# Nanobody substitutions against ribosomal silencing factor RsfS

The target is ribosomal silencing factor RsfS from Bacillota.

Target sequence: MWMSELLQVVVNAVDDKKANQILVLDMHEVNPWIDYFVVCDAQSLRQVHAIADNAVEQAEKAGFYVDHVEGGEESDWLLVDCGSVVVHVFSADARQVYQLERLWADKIVKR

Starting nanobody, numbered sequentially rather than by an antibody scheme: DVQLQASGGGSVQAGGSLRLSCVASQNISSLLYMGWYRQVPGSQRERVALILLPAILYAGSVEGRFTISRDNAKNSIYLQMNNLKPEDSAVYYCRARGRRGYWGQGTQVTVSS

Computed backbone of the complex, before any changes:
Amino acid sequence: MWMSELLQVVVNAVDDKKANQILVLDMHEVNPWIDYFVVCDAQSLRQVHAIADNAVEQAEKAGFYVDHVEGGEESDWLLVDCGSVVVHVFSADARQVYQLERLWADKIVKR
Amino acid sequence: DVQLQASGGGSVQAGGSLRLSCVASQNISSLLYMGWYRQVPGSQRERVALILLPAILYAGSVEGRFTISRDNAKNSIYLQMNNLKPEDSAVYYCRARGRRGYWGQGTQVTVSS
Repeated sequence: MWMSELLQVVVNAVDDKKANQILVLDMHEVNPWIDYFVVCDAQSLRQVHAIADNAVEQAEKAGFYVDHVEGGEESDWLLVDCGSVVVHVFSADARQVYQLERLWADKIVKR
Repeated sequence: DVQLQASGGGSVQAGGSLRLSCVASQNISSLLYMGWYRQVPGSQRERVALILLPAILYAGSVEGRFTISRDNAKNSIYLQMNNLKPEDSAVYYCRARGRRGYWGQGTQVTVSS
């Protein structure tokens, strides 16, 4: 599969902040406006926010528009909407509760 | 793009119930996430309930009291609010994600003691 520039930027951004278990979900057949979900987790809320902040920063530096960020300071699930790529950053505990990647396990991209 | 019309707000005494409705201008079956948010003057909008099919999430402060649902045939989502408390008073907004994120106009909920 050929990765988009935005997807590469986002994946690199979350990886740079040491996000755990980074998964890419191919959403092309699920929704007409969203190409990918990126799902990851971190051990602390501070790290969760650092990952989300870097995803925003690097996407904007690369010339992409960040539409929306959801979740407050105490949230254990941040959603960073970068348009065609939506990033989900969880605390480790929250990831086990919601298990978003199980919902679309057949869409997980392997590289 | 997507137009959203929220309704169902009003005044109610503590312990009461209200049901908010949000009608979308396009088929909501193609939307992955939509939800309800609320805002008190001087504060940022906060996420109250979110449908990210098939997952449904609630803010901790409303869990067990509020229920979000959707009706694809009516292009609508709903927020059933039970056991309302004065701190639930706010302007409630619906949001849906089509090509971009879209907001409805707010509907006021006022809970008095």

All structures here are predicted, and every verdict on binding is computed from them, not measured.

1. The first mutant combines L31I and L32F in CDR1 with R97G in CDR3. In the starting design, L31 lies against target W33, L32 touches target N31, I34 and F37, and R97 contacts target I34, pairs with D81 and hydrogen-bonds to the G83 backbone. Together the substitutions are predicted to weaken binding, so the starting sequence remains the working design. No reliable bound arrangement emerges. Glycine cannot supply the arginine's salt bridge, a plausible cost, though the bulkier F32 may also contribute.

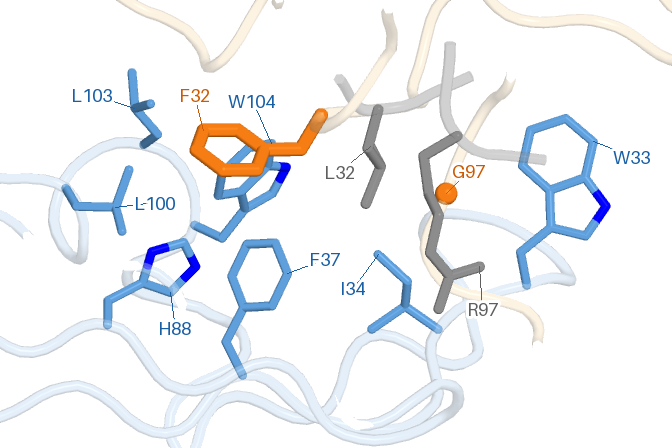
L32F and R97G near target W33, I34 and F37, with old side chains in gray, new ones in orange and target residues in blue. Throughout, dashed lines are the polar contacts of just the one model drawn; the discussion ignores those that don't recur across predictions.

2. L31Q, Y33R and R95H replace the leucine on target W33, a CDR1 tyrosine hydrogen-bonded to target D81, and a CDR3 arginine that pairs with target D67 and rests on H68. Predicted binding weakens, and the set is dropped. The complex is too uncertain to read new contacts from. Losing an aromatic ring or a salt bridge could matter, but the effects cannot be separated.

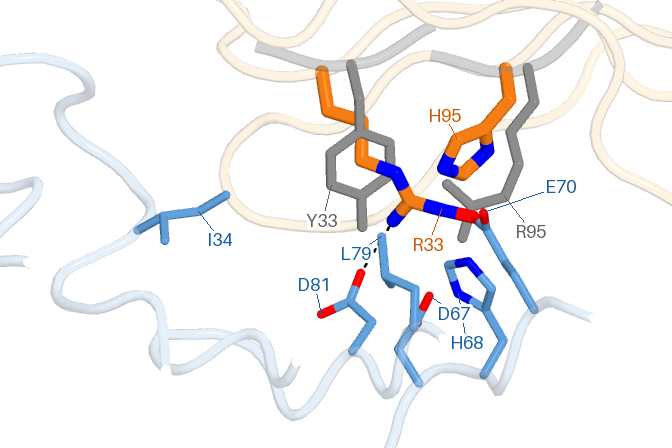
Y33R and R95H with target D67, H68, E70 and D81.

3. R99W puts an indole in place of the CDR3 arginine that lies against target W33. This alone is predicted to weaken binding and is not kept. The mutant has no dependable placement on the target, which suggests that a second tryptophan does not reproduce what a flexible, positively charged chain offers beside that ring.

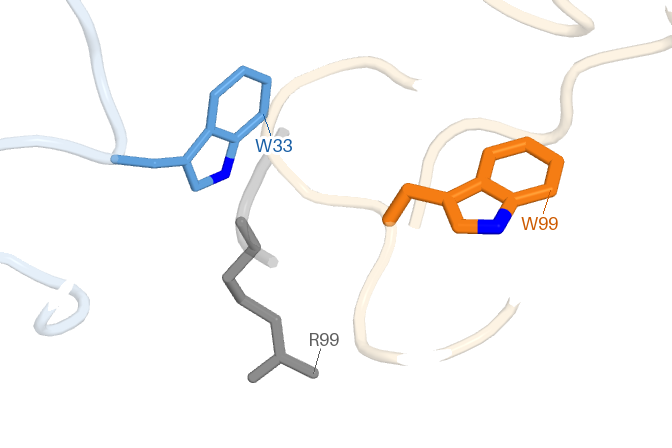
R99W beside target W33, overlaid on the earlier design's pose.

4. L31I, now on its own, moves the branch point of a side chain touching target W33. It is predicted to strengthen binding and enters the working design. I31 keeps that contact. Binder Y33 trades its hydrogen bond to target D81 for packing against V86 and H88, and framework R47 gains a hydrogen bond to target S75. Branching nearer the backbone may settle CDR1 differently, benefiting other positions.

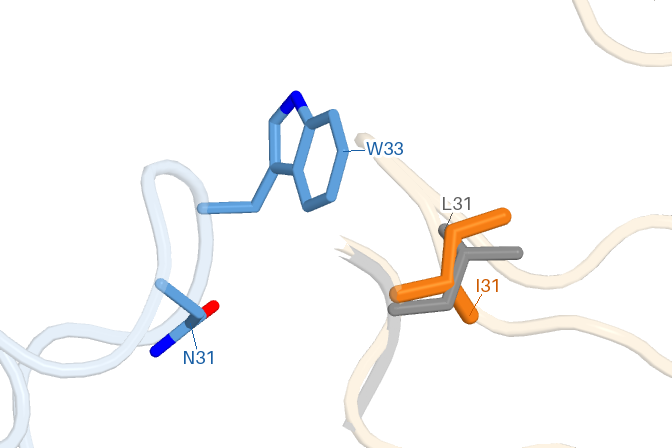
L31I next to target N31 and W33.

5. S30W greatly enlarges a CDR1 residue that touches target P32 and W33. Predicted binding is about the same, and serine stays. W30 meets the same two residues, while binder Y33 exchanges packing on target H88 for a hydrogen bond to D81, and binder R95 gains a salt bridge to target E70. The extra bulk apparently finds little additional surface to cover.

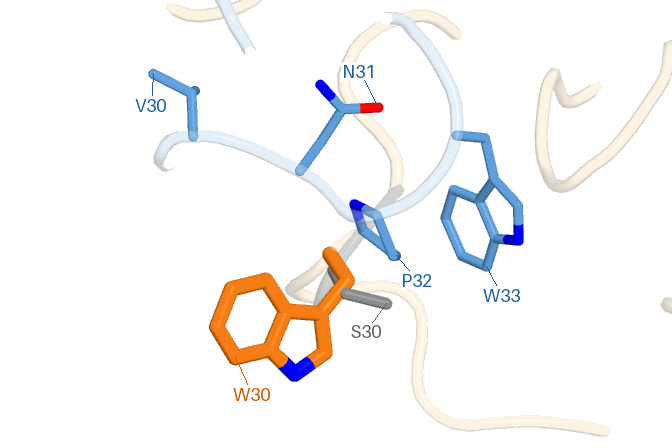
S30W alongside target V30, N31, P32 and W33.

6. R95Q, R99N and G101P all fall in CDR3. R95 pairs with target D67 and D81 and touches H68, R99 rests on target W33, and the G101 backbone hydrogen-bonds to target D67. The combination is predicted to weaken binding and is set aside. Q95 hydrogen-bonds to target E70, N99 still meets W33, and P101 lies against D67 and H68. Binder Y33 and R47 also lose the contacts gained with L31I. Removing two positive charges and, through proline, a backbone NH probably suits this acidic patch poorly.

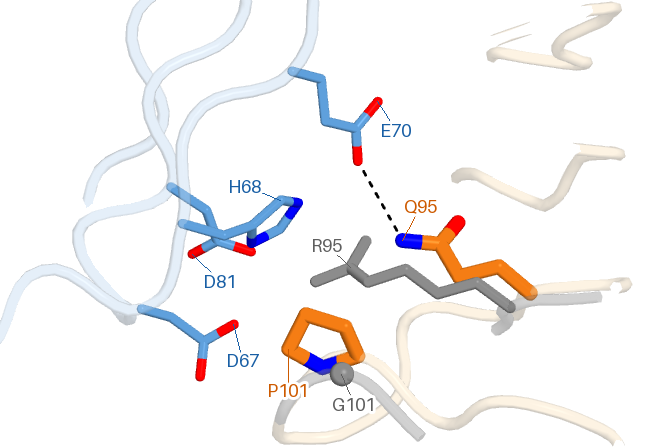
R95Q and G101P among target D67, H68, E70 and D81.

7. Y33F removes the hydroxyl from a ring that, in the working design, sits among target I34, F37, L79, V86 and H88 and hydrogen-bonds to H88. The prediction is essentially unchanged, so tyrosine is retained. F33 keeps the four hydrophobic partners but not H88. Binder L52 picks up target W104, and binder R47 loses its bond to target S75. The hydroxyl appears dispensable when the ring remains.

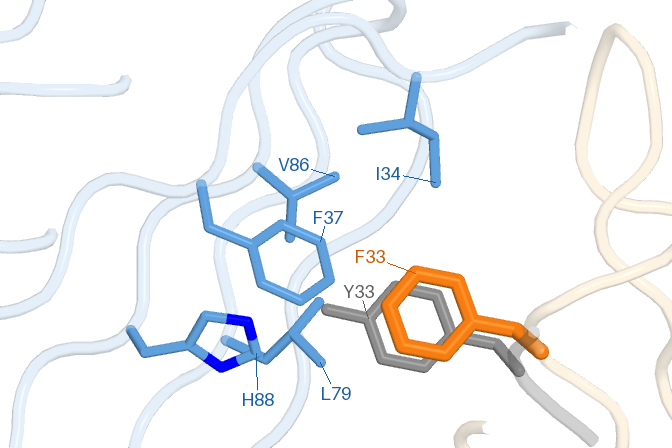
Y33F with target I34, F37, L79, V86 and H88.

8. S30T adds a methyl group to the serine beside target P32 and W33. It leaves predicted binding about level and is not adopted. T30 touches only P32, suggesting that little depends on this position's packing against W33.

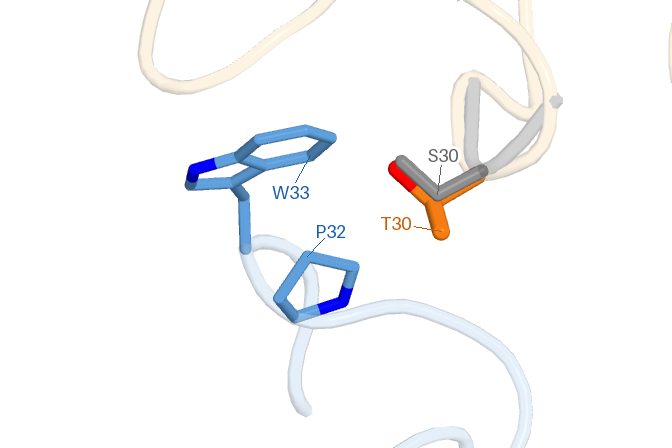
S30T beside target P32 and W33.

9. Y33R comes with L52R and Y58H in CDR2. Y33 occupies the largely hydrophobic patch around target L79 and V86, L52 contacts target F37 and L100, and Y58 only grazes target Y98. This mutant is predicted to weaken binding greatly and is discarded. It yields no trustworthy complex. Placing two charged groups against nonpolar surface is a likely cause, although neither arginine is tested alone.

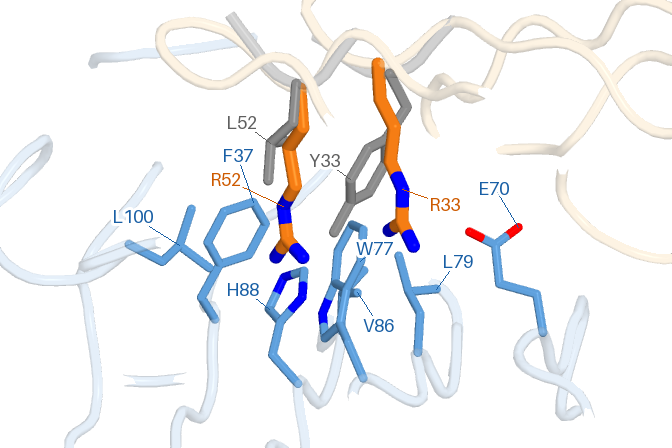
Y33R and L52R overlaid on the earlier design's pose, near target F37, W77, L79, V86 and L100.

10. R99V sets a short, branched side chain where arginine meets target W33. Predicted binding weakens sharply, and the arginine stays. With no credible docking to inspect, the reason is an inference: valine has neither the reach nor the charge for a cation–π interaction with the indole.

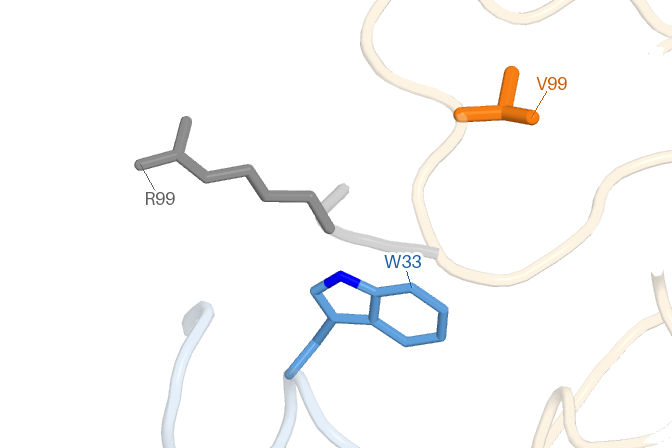
R99V and target W33, shown in the earlier design's pose.

11. R95Y exchanges the arginine that bridges target D67 and D81 and touches H68 for an aromatic residue. Binding is predicted to hold roughly steady, and the working design is unaltered. Y95 keeps only the H68 contact. Binder L52 and A55 gain target W104 and L103 respectively, while binder Y33 loses target V86 and H88 and binder R47 loses target S75. The salt bridges at position 95 thus seem replaceable, perhaps offset by the new packing.

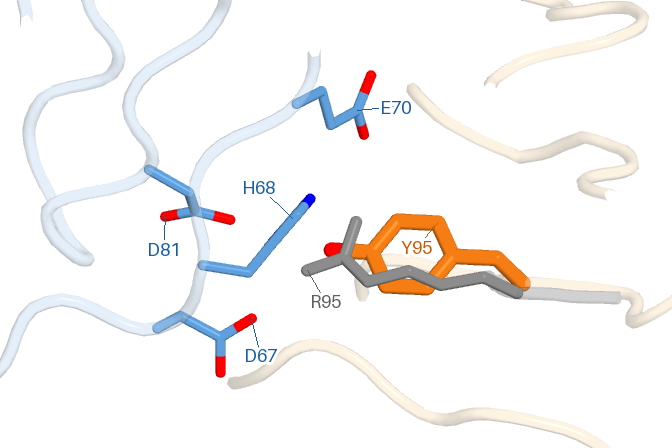
R95Y among target D67, H68, E70 and D81.

12. R100N changes a CDR3 arginine that just brushes target D67. There is no appreciable change in predicted binding, and the substitution is not carried forward. N100 has no consistent partner, and the backbone bond from binder G101 to target D67 disappears. Neither that bond nor this charge looks essential.

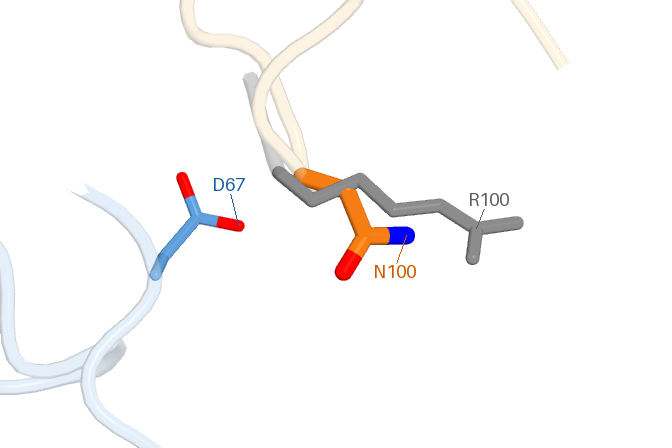
R100N near target D67.

13. L57P introduces proline at a CDR2 position lying against target W77 and Y98. The substitution is predicted to strengthen binding and joins L31I in the working design. P57 keeps both aromatic partners, and binder A55 now reaches W77 too. Binder Y33 regains its hydrogen bond to target D81 while leaving V86 and H88, and binder P54 loses target W104. Proline packs well against aromatic faces and restricts the backbone, so it may hold CDR2 in a useful shape.

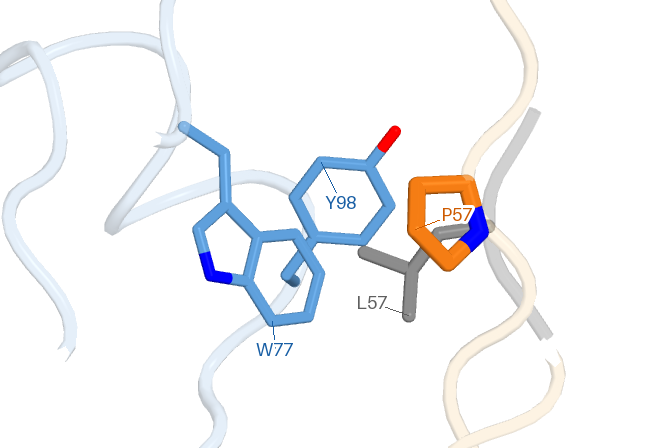
L57P with target W77 and Y98.

14. L50F, L52F and Y58S all alter CDR2. L50 is in marginal contact with target E70 and L79, L52 sits against target F37, W77 and L100, and Y58 skims target Y98. The trio is predicted to weaken binding and is rejected. F50 meets E70, F52 adds target H88 and W104, and S58 has no lasting contact. However, binder S30 and I31 leave target W33, and binder R47 loses its bond to the target W77 backbone. The larger rings may gain local packing by displacing the rest of the interface.

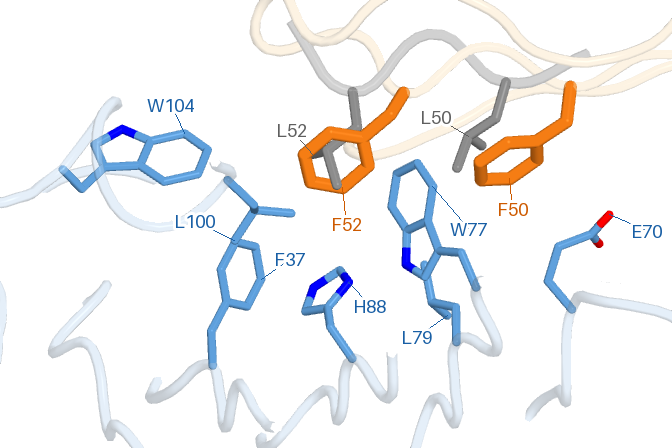
L50F and L52F amid target F37, E70, W77, H88, L100 and W104.

15. G101D adds an acidic side chain where the binder backbone hydrogen-bonds to target D67. A large weakening of binding is predicted, so glycine remains. The nanobody cannot be placed with confidence. Since that hydrogen bond vanishes harmlessly in mutant 12, repulsion from target D67 and D81, crowding, or a need for glycine's flexibility are likelier explanations.

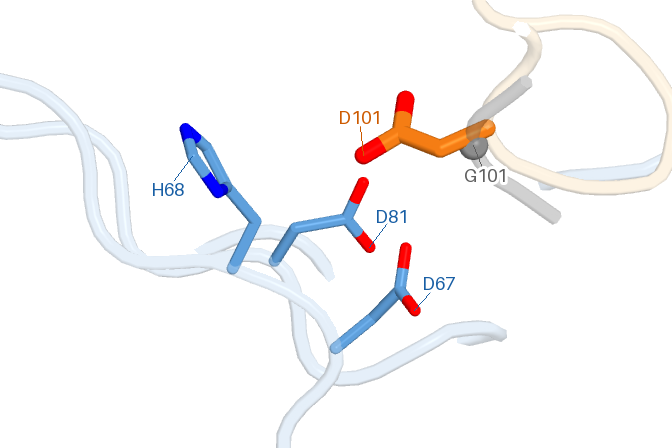
G101D near target D67, H68 and D81.

16. G98A gives a methyl group to a CDR3 glycine that scarcely reaches target W33. Predicted binding stays much as it was, as does the working design. A98 now rests on W33 while binder S30 loses its contact there, so one small contact may simply replace another.

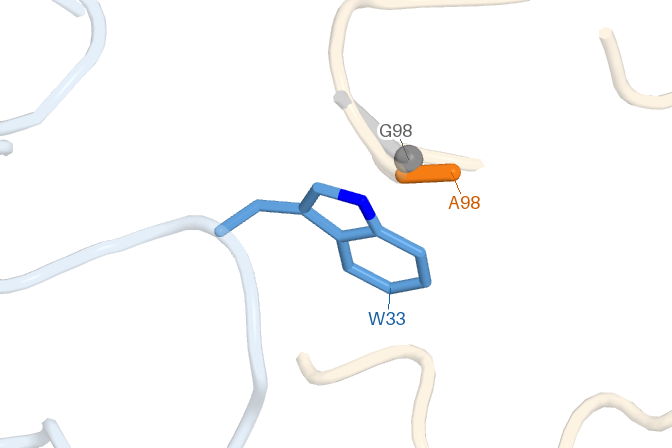
G98A beside target W33.

17. R99Y offers target W33 a phenol ring in place of the arginine that lies against it. This is predicted to weaken binding severely and is not retained. No convincing bound structure results. Tryptophan, valine and tyrosine each fall short here, pointing to a need for arginine's charge or flexible length more than for hydrophobic bulk.

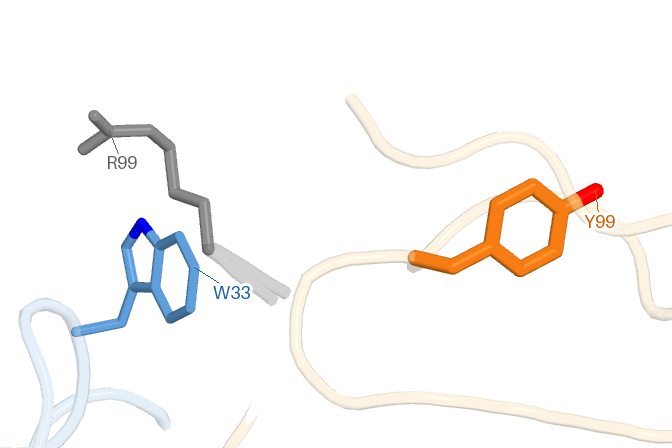
R99Y with target W33, superimposed on the earlier design's pose.

18. S30T, P54E and G98A span the three CDRs. S30 touches target W33, P54 touches target L103, and G98 makes only glancing contact with W33. The combination is predicted to strengthen binding, and all three enter the working design. T30 makes backbone hydrogen bonds to target N31 and W33, A98 lies against W33, and E54 has no stable partner. Binder L32, Y33 and L53 gain packing on target I34, D81 and N31 respectively. Binder I31 leaves target W33, A55 leaves target W77, and R95 loses its salt bridge to target D81. S30T and G98A are each neutral alone, the former before L57P, so P54E or cooperation among the three may reseat the loops. No mutant isolates P54E.

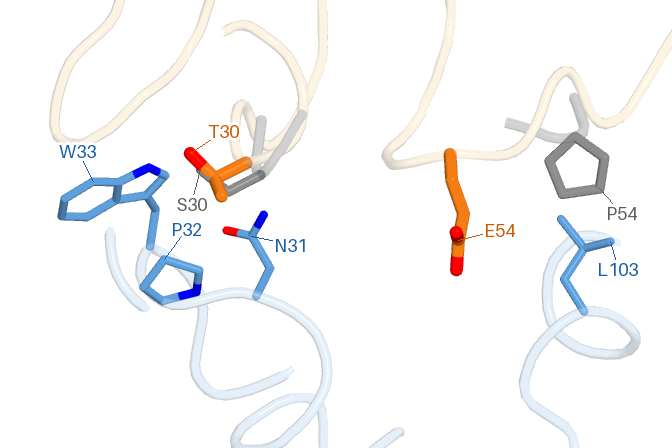
S30T and P54E with target N31, P32, W33 and L103.

19. R97N shortens and neutralizes an arginine that pairs with target D81, lies against D81 and G83, and hydrogen-bonds to the backbones of target W33 and G83. Binding is predicted to weaken drastically, and R97 stays. The mutant has no well-defined position on the target. Asparagine can form hydrogen bonds, but it cannot make the salt bridge and is probably too short to span these partners.

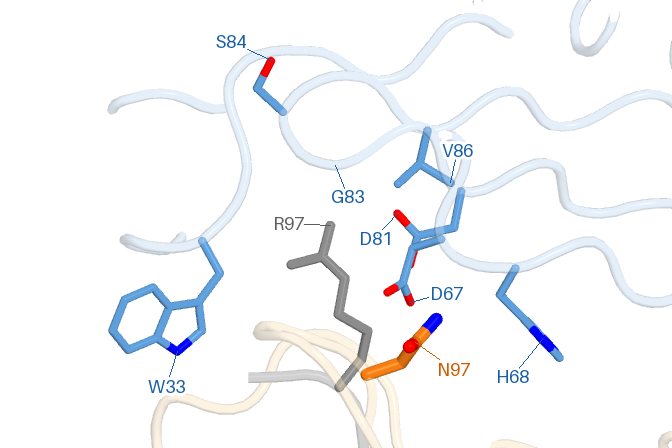
R97N laid onto the earlier design's pose, near target W33, D81, G83 and S84.

The best design overall is mutant 18, which carries S30T, L31I, P54E, L57P and G98A. It is predicted to bind far more strongly than the starting nanobody, with moderate confidence in the modelled interface.

Final sequence: DVQLQASGGGSVQAGGSLRLSCVASQNISTILYMGWYRQVPGSQRERVALILLEAIPYAGSVEGRFTISRDNAKNSIYLQMNNLKPEDSAVYYCRARARRGYWGQGTQVTVSS

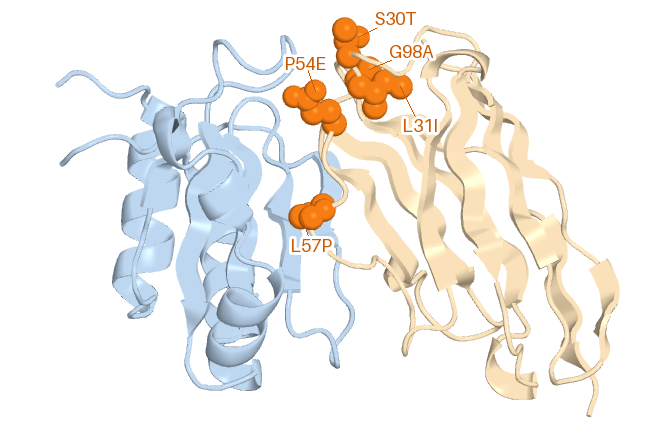
The whole final complex, with the target in pale blue, the binder in pale orange and side chains that differ from the start as orange spheres.

The predictions favor a CDR3 that brings two arginines to RsfS: R97 for target D81 and nearby backbone, and R99 for target W33. Every single substitution at either weakens predicted binding. Binder position 95, beside target D67 and H68, accepts arginine or tyrosine, position 100 tolerates asparagine, and position 101 does best as glycine.

On the hydrophobic surface formed by target I34, F37, L79, L100 and W104, the favored binder has an aromatic ring at 33 and retains leucines at 32, 52 and 53. Binder L50 meets target W77, and framework Y37 and R47 engage target E70. These two framework residues and L53 are untested, and L32, L50 and L52 change only in combinations.

The predicted gains seem to come from loop shape: isoleucine at binder position 31 and proline at 57 each help, although neither is a steady contact in the final model, while T30, E54 and A98 help as a set. The predictions argue against removing binder R97 or R99 and against an acid at 101. Less certainly, because the substitutions come in groups, they also disfavor arginine at 33 or 52 and larger rings at 50 and 52.